Researcher: The site on this lipocalin-like domain-containing protein from Bacteroidota mixes exposed strand backbone and greasy side chains with lysines and arginines. How does a minibinder cover the nonpolar parts while accommodating the charges?

The target sequence is: MKLIQIFLILFMSKSGFGQDKYVGIYKDRFSESIELKIDSTFLHKTRFDLSSSWTMGKWKVKNDTIFLKTQLVMDTLVLGKSGPKQLKDSLVLSPDKFANRIEFSDYAISTISSGGQNRTKPPLKLYWKKNKLYRINRNGTLDLRKVKAIRNDKKYRTYFLKEIE

The starting design is: EAREQLLEVIELLIEALAEELGEVRILEIRPPEDFDPSKPPAPYEFRARTAGGYDVEALIFVDPEGRFNVFLSFERAD

A model of the two together, with the target as the first chain:
């Protein structure tokens, strides 16, 4: 009994090490990041000027190629019984990373100041090598070009580099 | 281009709707009638029926950078 339990624990730890090498936060030089989490979820963020966006979903790996599948997180707006729209429920993109059920009146008040949130679609797949995530061109080759940064004349590779803890 | 970006957003929307309202059958996708580069892009209109018995109408906003937003309403069909 205890021998079997010890063997299963060691086996699970060994499998965790195989997935752990991909887990982490990867950032490029252009204000974009991808976090790969141990629970097989990802968080993709971009920031440009005064705006930012994020998307999330599931990731999996095959032959060092990371595949990202976006999942939309949507809030349910309930209209209540007041007004002409009380018979219709609505779905909007959630500002939170989890779905909420909120009154349309609360949503209307919050959108007066914000106007909702746009989403950016992350890369569908990336190639992992030596703690980097390389972008993949449409023809299937790795994107190895260097691109000028906005704030200086230096050129940088477009890959995402894993952050050190 | 814009058409490819729209189709990608529609696929995501269909997947999200299917989890909540049942398998989606698309009835109509209408582009904005007028294109005016001096104004914000008008949304695409999307209509569908789900296996759960819902009629779905959505507004899909896509900007030139490929960022998107969605506003969607649904109600039980007759």
């Amino acid at each position: 009994m205890k021998l079997i339990q010890i063997f299963l624990i060691l086996f699970m730890s060994k499998s965790g090490f195989g997935q752990d090498k991909y887990v982490g936060i990867y950032k490029d030089r252009f204000s974009e990041s991808i976090e790969l989490k141990i629970d097989s979820t990802f968080l993709h963020k971009t920031r440009f000027d005064l705006s930012s966006s994020w998307t999330m979903g599931k990731w999996k790996v095959k032959n060092d190629t990371i595949f990202l599948k976006t999942q939309l997180v949507m809030d349910t707006l309930v209209l209540g019984k007041s007004g002409p729209k009380q018979l219709k429920d609505s779905l909007v993109l959630s500002p939170d990373k989890f779905a909420n059920r909120i009154e349309f009146s609360d949503y209307a008040i919050s959108t007066i100041s914000s106007g909702g949130q746009n989403r950016t679609k992350p890369p569908l797949k990336l190639y992992w090598k030596k703690n980097k995530l390389y972008r993949i061109n449409r023809n299937g080759t790795l994107d190895l070009r260097k691109v000028k940064a906005i704030r200086n004349d230096k050129k940088y590779r477009t890959y995402f580099l894993k952050e050190i803890e | 281009e814009a058409r490819e970006q729209l189709l990608e957003v529609i696929e995501l929307l269909i997947e999200a709707l299917a989890e909540e309202l049942g398998e989606v059958r698309i009835l109509e996708i209408r582009p904005p009638e007028d294109f005016d580069p001096s104004k914000p892009p008008a949304p695409y209109e999307f209509r569908a029926r789900t296996a759960g018995g819902y009629d779905v109408e959505a507004l899909i906003f896509v900007d030139p950078e490929g960022r998107f937003n969605v506003f969607l309403s649904f109600e039980r069909a007759d």

Modeller: All structures and binding effects here are inferred by computation, not observed. The binder's fourth strand hydrogen-bonds to the backbone of target Asp89, Leu91 and Arg119. Its first helix covers target Thr70, Leu72 and Lys121 and forms salt bridges with Lys69 and Arg138.

Researcher: What does p.Glu4Asp do in that helix?

Modeller: It is predicted to be neutral, so the starting sequence remains the working design. The shorter acid gives up the salt bridge to target Arg138 and only grazes it. Binder Glu8 gains a bridge to target Lys121, which may compensate.

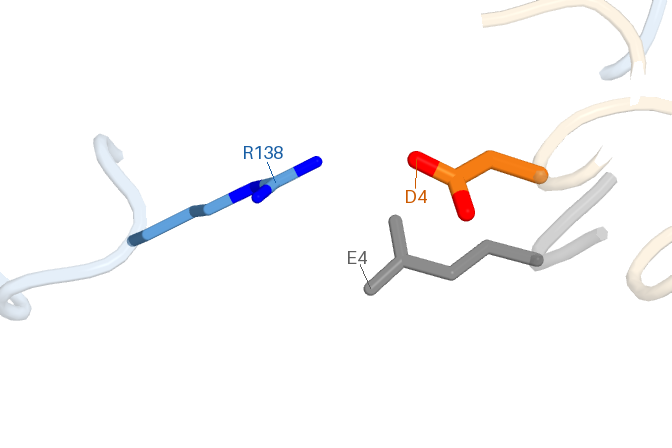
The p.Glu4Asp substitution near target Arg138, with the old side chain gray, the new one orange and target residues blue. Each close-up shows one of several predicted models, with close polar atoms joined by dashes; a bond that most other predictions lack is treated as absent in the text.

Researcher: And p.Glu8Asp, p.Ala16Met and p.Arg67Met together?

Modeller: That mutant comes out far behind in the prediction and is dropped. Beforehand, binder Glu8 rests against target Lys121, Ala16 skims target Leu72 and Met74, and Arg67, on the fourth strand, lies along target Arg119. Afterwards the binder has no reliable placement, and blame cannot be assigned to one substitution.

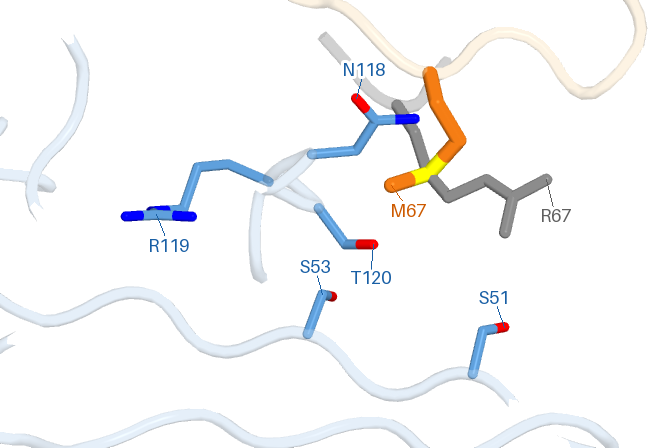
The p.Arg67Met substitution, overlaid on the earlier pose, with target Ser51, Ser53, Asn118, Arg119 and Thr120.

Researcher: What about p.Leu12Ile in the helix?

Modeller: It is predicted to boost binding and becomes the working design. Both isomers touch target Thr70, Leu72 and Lys121. Binder Glu8 gains a salt bridge to target Lys121, while Glu15 loses its bridge to target Lys69. That exchange does not clearly explain the gain; isoleucine's branch near the backbone may simply fit better.

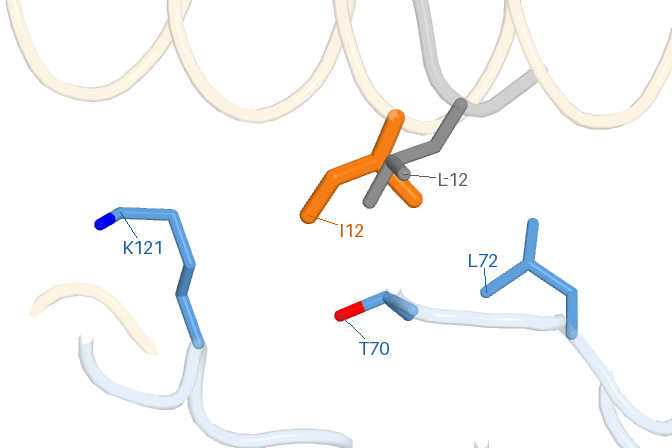
The p.Leu12Ile substitution with target Thr70, Leu72 and Lys121.

Researcher: How does its neighbour take p.Leu13Tyr?

Modeller: This is expected to reduce affinity sharply, so Leu13 stays. Tyrosine makes fuller contact with target Leu72 than leucine does, but binder Arg67 loses contact with target Phe48. The bulky ring may disturb how the helix sits against the binder's own sheet.

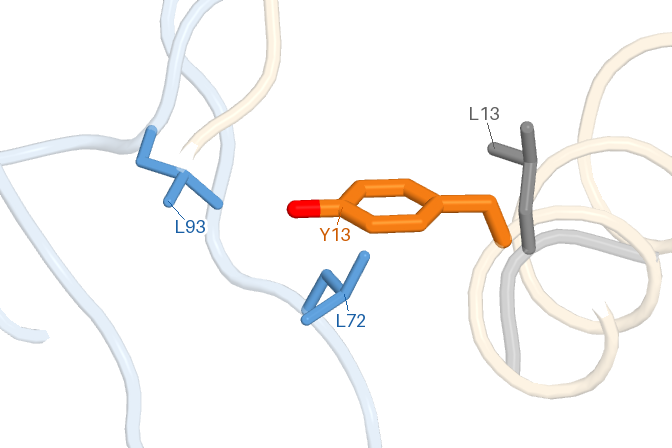
The p.Leu13Tyr substitution with target Leu72 and Leu93.

Researcher: Suppose the helix carries p.Glu8Asp, p.Ile12Val and p.Glu19Val.

Modeller: The combination is predicted to be severely damaging and is set aside. No trustworthy complex emerges. In the working design, Glu8 and Glu19 pair with target Lys121 and Lys69, and Ile12 covers target Thr70 and Leu72. Shortening one acid, removing another and trimming the hydrophobic residue could each contribute.

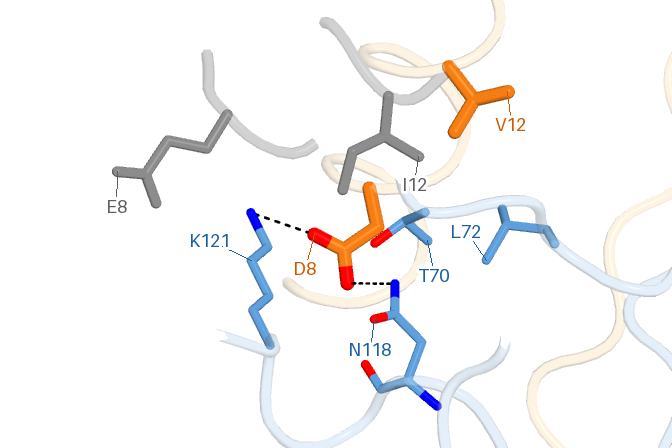
The p.Ile12Val and p.Glu8Asp substitutions with target Thr70, Leu72, Asn118 and Lys121.

Researcher: What follows from p.Ile12Leu, p.Phe71His and p.Glu75Gln?

Modeller: They are predicted to diminish binding greatly, and none is kept. On the fourth strand, Phe71 normally nestles among target Leu77, Ser90, Val92 and Tyr107, while Glu75 touches target Lys88. Histidine may be too polar for that patch, but the pose is uncertain, and the lost charge and the reversal at position 12 could also matter.

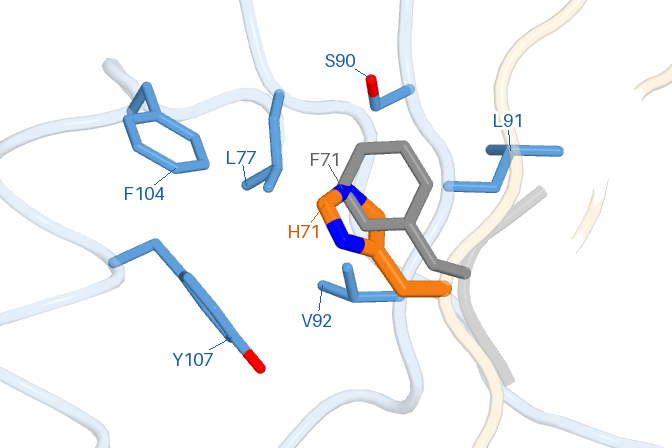
The p.Phe71His substitution with target Leu77, Ser90, Leu91, Val92, Phe104 and Tyr107.

Researcher: And p.Glu8Lys alone?

Modeller: It is predicted to be strongly deleterious, leaving Glu8 in place. The glutamate lies against target Lys121 and pairs with its charge. A lysine would face another positive group, and that repulsion plausibly explains why no dependable binding arrangement is found.

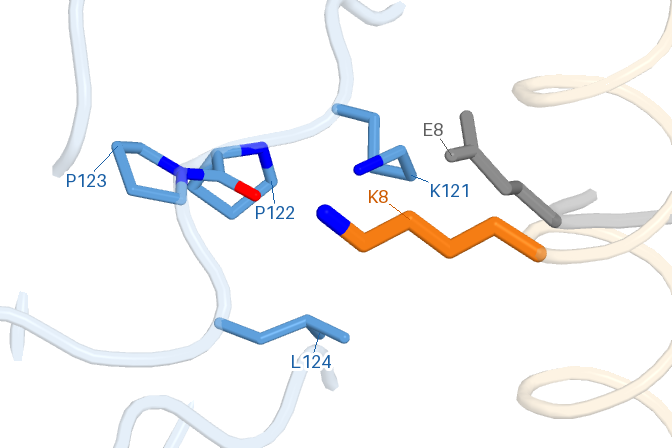
The p.Glu8Lys substitution, overlaid on the earlier pose, with target Lys121, Pro122, Pro123 and Leu124.

Researcher: How about p.Asn69Gln on the fourth strand?

Modeller: It comes out far behind in the prediction, so Asn69 is retained. Asparagine sits against target Leu93, whereas the mutant cannot be placed with confidence. Glutamine offers the same amide one carbon farther out, which suggests that length matters here.

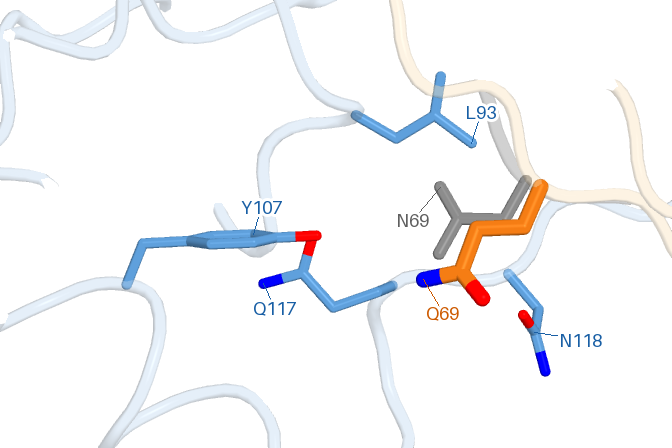
The p.Asn69Gln substitution with target Leu93, Tyr107, Gln117 and Asn118.

Researcher: What happens in the sheet with p.Glu57Arg, p.Leu72Met and p.Phe74Ser?

Modeller: This mutant is expected to reduce affinity and is not adopted. On the third strand, Arg57 loses glutamate's faint contact with target Lys88. Binder Met72 keeps its hold on target Leu91 and also reaches target Met74. Ser74 preserves the backbone hydrogen bond to target Asp89 but loses the ring's coverage of Asp89 and Leu91, and binder Arg67 leaves target Phe48. The lost coverage may contribute, though it is not isolated.

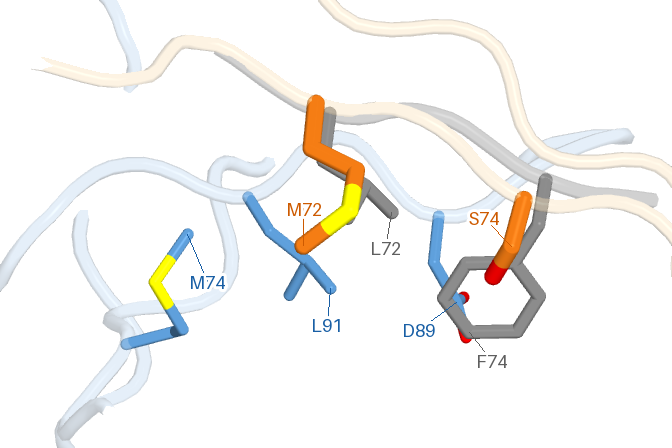
The p.Leu72Met and p.Phe74Ser substitutions with target Met74, Asp89 and Leu91.

Researcher: And p.Phe74Ile by itself?

Modeller: It is predicted to be advantageous and joins Ile12 in the working design. Isoleucine keeps the backbone bond to target Asp89 and the contact with Leu91. Packing against Asp89 disappears, as does binder Ser73's contact with target Lys88, so the contacts do not explain the improvement. Isoleucine's preference for strands may help.

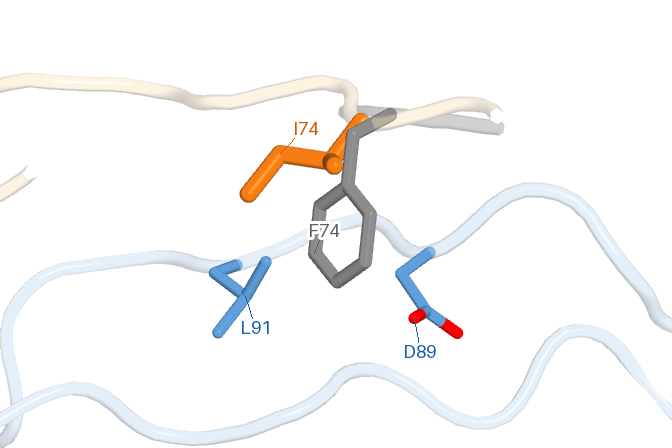
The p.Phe74Ile substitution with target Asp89 and Leu91.

Researcher: Back in the helix, what about p.Glu8Ala, p.Val9Asp and p.Glu11Gln?

Modeller: Together they are predicted to be highly damaging and are discarded. No convincing pose remains. Alanine cannot supply Glu8's salt bridge to target Lys121, and aspartate puts a charge where nonpolar Val9 brushes that lysine. Glu11 has no consistent target partner to lose. The effects cannot be separated.

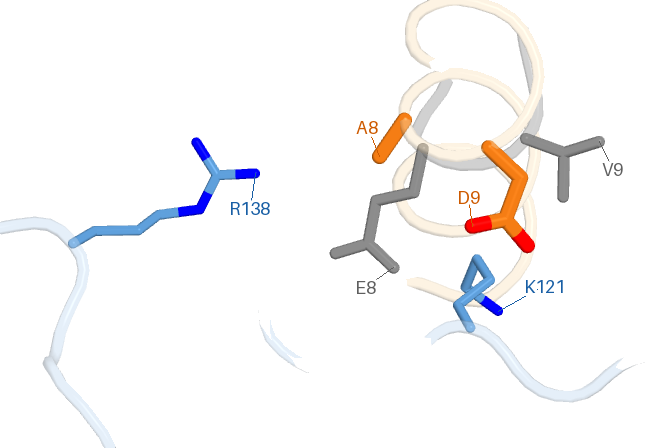
The p.Val9Asp and p.Glu8Ala substitutions, overlaid on the earlier pose, with target Lys121 and Arg138.

Researcher: What of p.Ile12Leu, p.Phe71His and p.Ile74Phe?

Modeller: The prediction puts this mutant far behind, and the working design stands. Its position on the target is unresolved. Leu12 and Phe74 both come from the starting design, which does dock, so suspicion falls on His71, replacing the nonpolar ring against target Leu77, Ser90 and Val92.

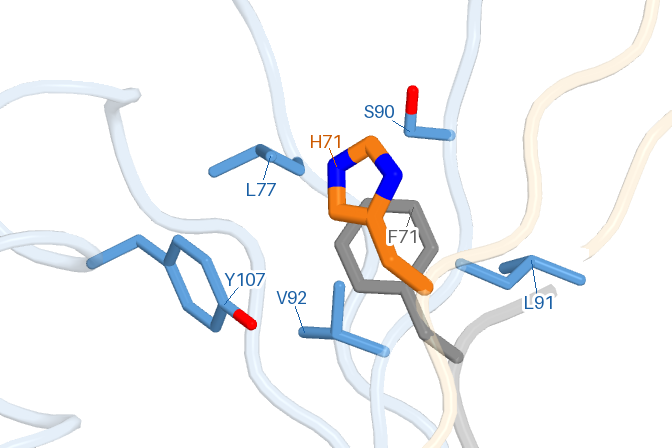
The p.Phe71His substitution with target Leu77, Ser90, Leu91, Val92 and Tyr107.

Researcher: How does p.Leu72Thr fare?

Modeller: It is predicted to diminish binding drastically and is left out. Binder Leu72 touches target Met74 and Leu91 and hydrogen-bonds to the Leu91 backbone. With threonine there is no credible pose, perhaps because its hydroxyl is poorly suited to these greasy neighbours.

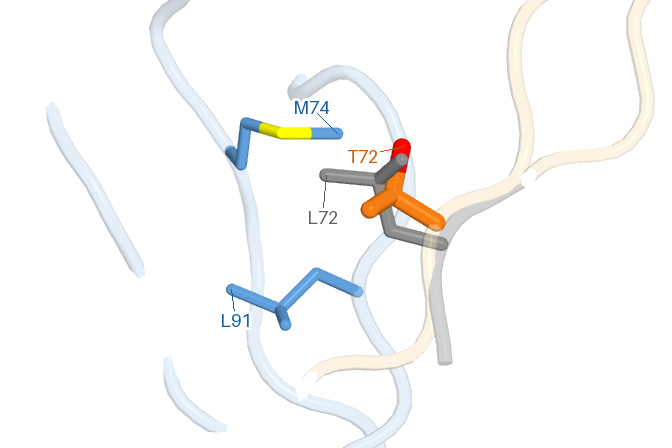
The p.Leu72Thr substitution, overlaid on the earlier pose, with target Met74 and Leu91.

Researcher: And p.Glu8Met, p.Glu15Asp and p.Phe71Leu?

Modeller: They are expected to reduce affinity substantially, so none carries forward. Met8 still touches target Lys121 but cannot form the salt bridge. Asp15, like the glutamate, only grazes target Lys69. Leu71 retains target Val92 while losing Leu77 and Ser90, and binder Ile74 loses its backbone bond to target Asp89. Both helix and strand appear to loosen.

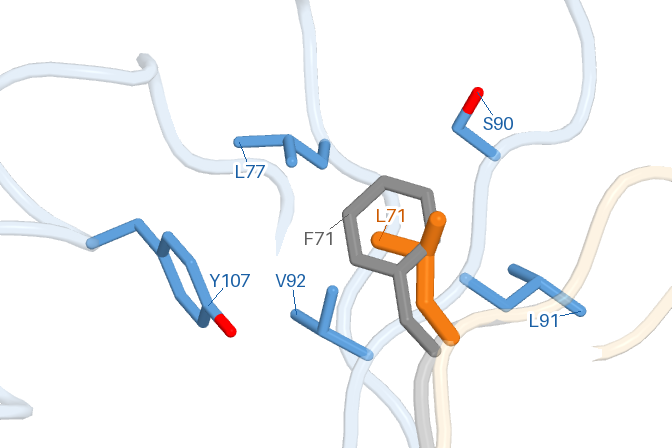
The p.Phe71Leu substitution with target Leu77, Ser90, Leu91, Val92 and Tyr107.

Researcher: What do p.Glu20Arg, p.Leu72Val and p.Ile74Phe give?

Modeller: This mutant comes out ahead in the prediction and becomes the working design. In the helix, Arg20 reaches target Leu91, where glutamate has no lasting contact. Val72 keeps the backbone bond to Leu91 but gives up side-chain contact with it and target Met74. Phe74 again covers target Asp89 as well as Leu91. Binder Glu15 replaces Glu19 as the partner of target Lys69, while binder Val70 and Ser73 gain contacts with target Leu93 and Lys88.

No single substitution earns the credit. Still, valine resembles threonine in shape, which supports polarity as the problem with Thr72.

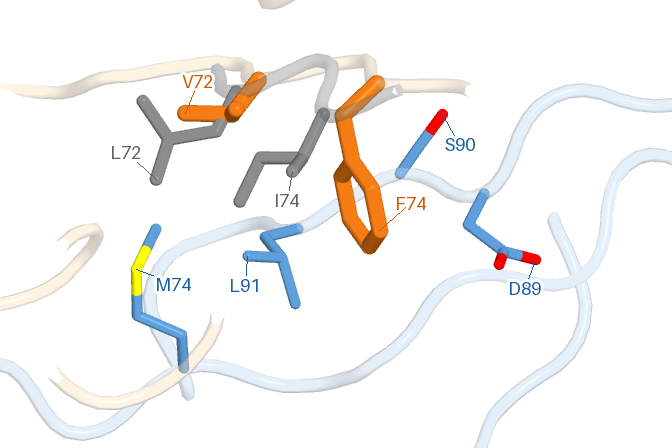
The p.Ile74Phe and p.Leu72Val substitutions with target Met74, Asp89, Ser90 and Leu91.

Researcher: What about p.Glu57Ile, p.Phe71Leu and p.Glu75Arg?

Modeller: The set is predicted to be markedly deleterious and is not kept. Ile57 and Arg75 make no stable target contact, so Glu57's light touch on target Lys88 and Glu75's salt bridge to it both vanish. Leu71 merely skims target Ser90, Leu91 and Val92, losing Leu77 and Tyr107. The binder shifts, and its Glu15 parts from target Lys69. Charge reversal and the missing ring are both plausible causes.

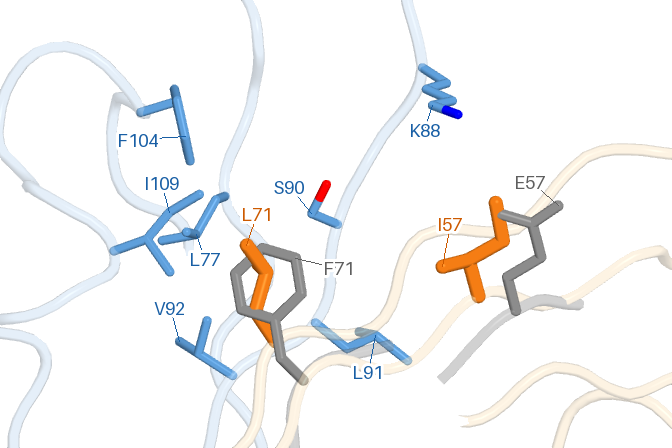
The p.Phe71Leu and p.Glu57Ile substitutions with target Leu77, Lys88, Ser90, Leu91, Val92, Phe104 and Ile109.

Researcher: And p.Ile12Leu alone in this background?

Modeller: It is predicted to diminish binding, so Ile12 stays. Either residue touches target Thr70, Leu72 and Lys121. The contacts do not distinguish them, but the same preference in two backgrounds points to side-chain shape.

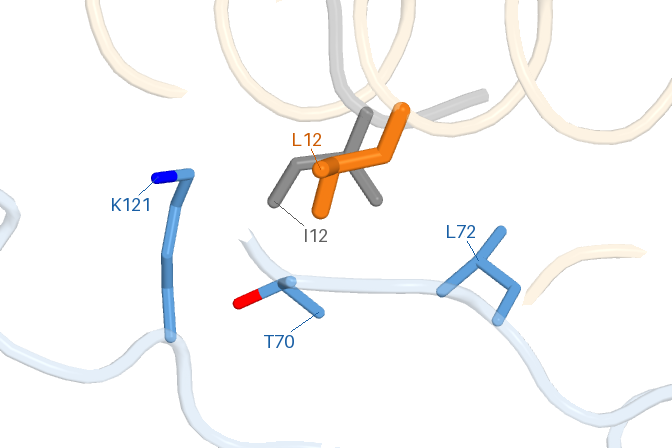
The p.Ile12Leu substitution with target Thr70, Leu72 and Lys121.

Researcher: Which design is best overall?

Modeller: The one carrying p.Leu12Ile, p.Glu20Arg and p.Leu72Val, with the original Phe74 restored. It comes out far ahead of the start in the prediction, with a confidently modelled interface.

Its sequence is: EAREQLLEVIEILIEALAERLGEVRILEIRPPEDFDPSKPPAPYEFRARTAGGYDVEALIFVDPEGRFNVFVSFERAD

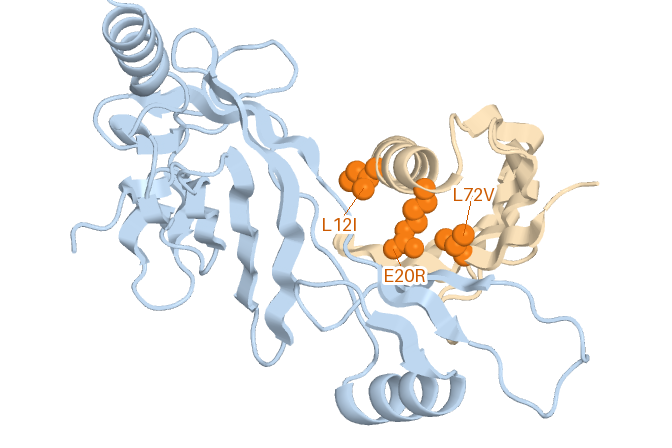
The final complex, with the target pale blue, the binder pale orange and side chains differing from the start as orange spheres.

Researcher: So what does this target want from a binder?

Modeller: The predictions favor a strand whose positions 68, 72 and 74 bond to the backbone of target Arg119, Leu91 and Asp89. Along it, they favor Phe71 against the patch around target Val92, a short Asn69 beside target Leu93 and Gln117, and nonpolar residues at 72 and 74. On the helix, they favor Ile12 over target Thr70 and Leu72, with Arg20, Val72 and Phe74 supported as a group. Binder Glu8, Glu15 and Glu75 complement target Lys121, Lys69 and Lys88, while position 4 tolerates a shorter acid.

They disfavor lysine at 8, tyrosine at 13, glutamine at 69 and threonine at 72. Every mutant replacing Phe71 also falls far behind in the prediction, though always alongside other substitutions.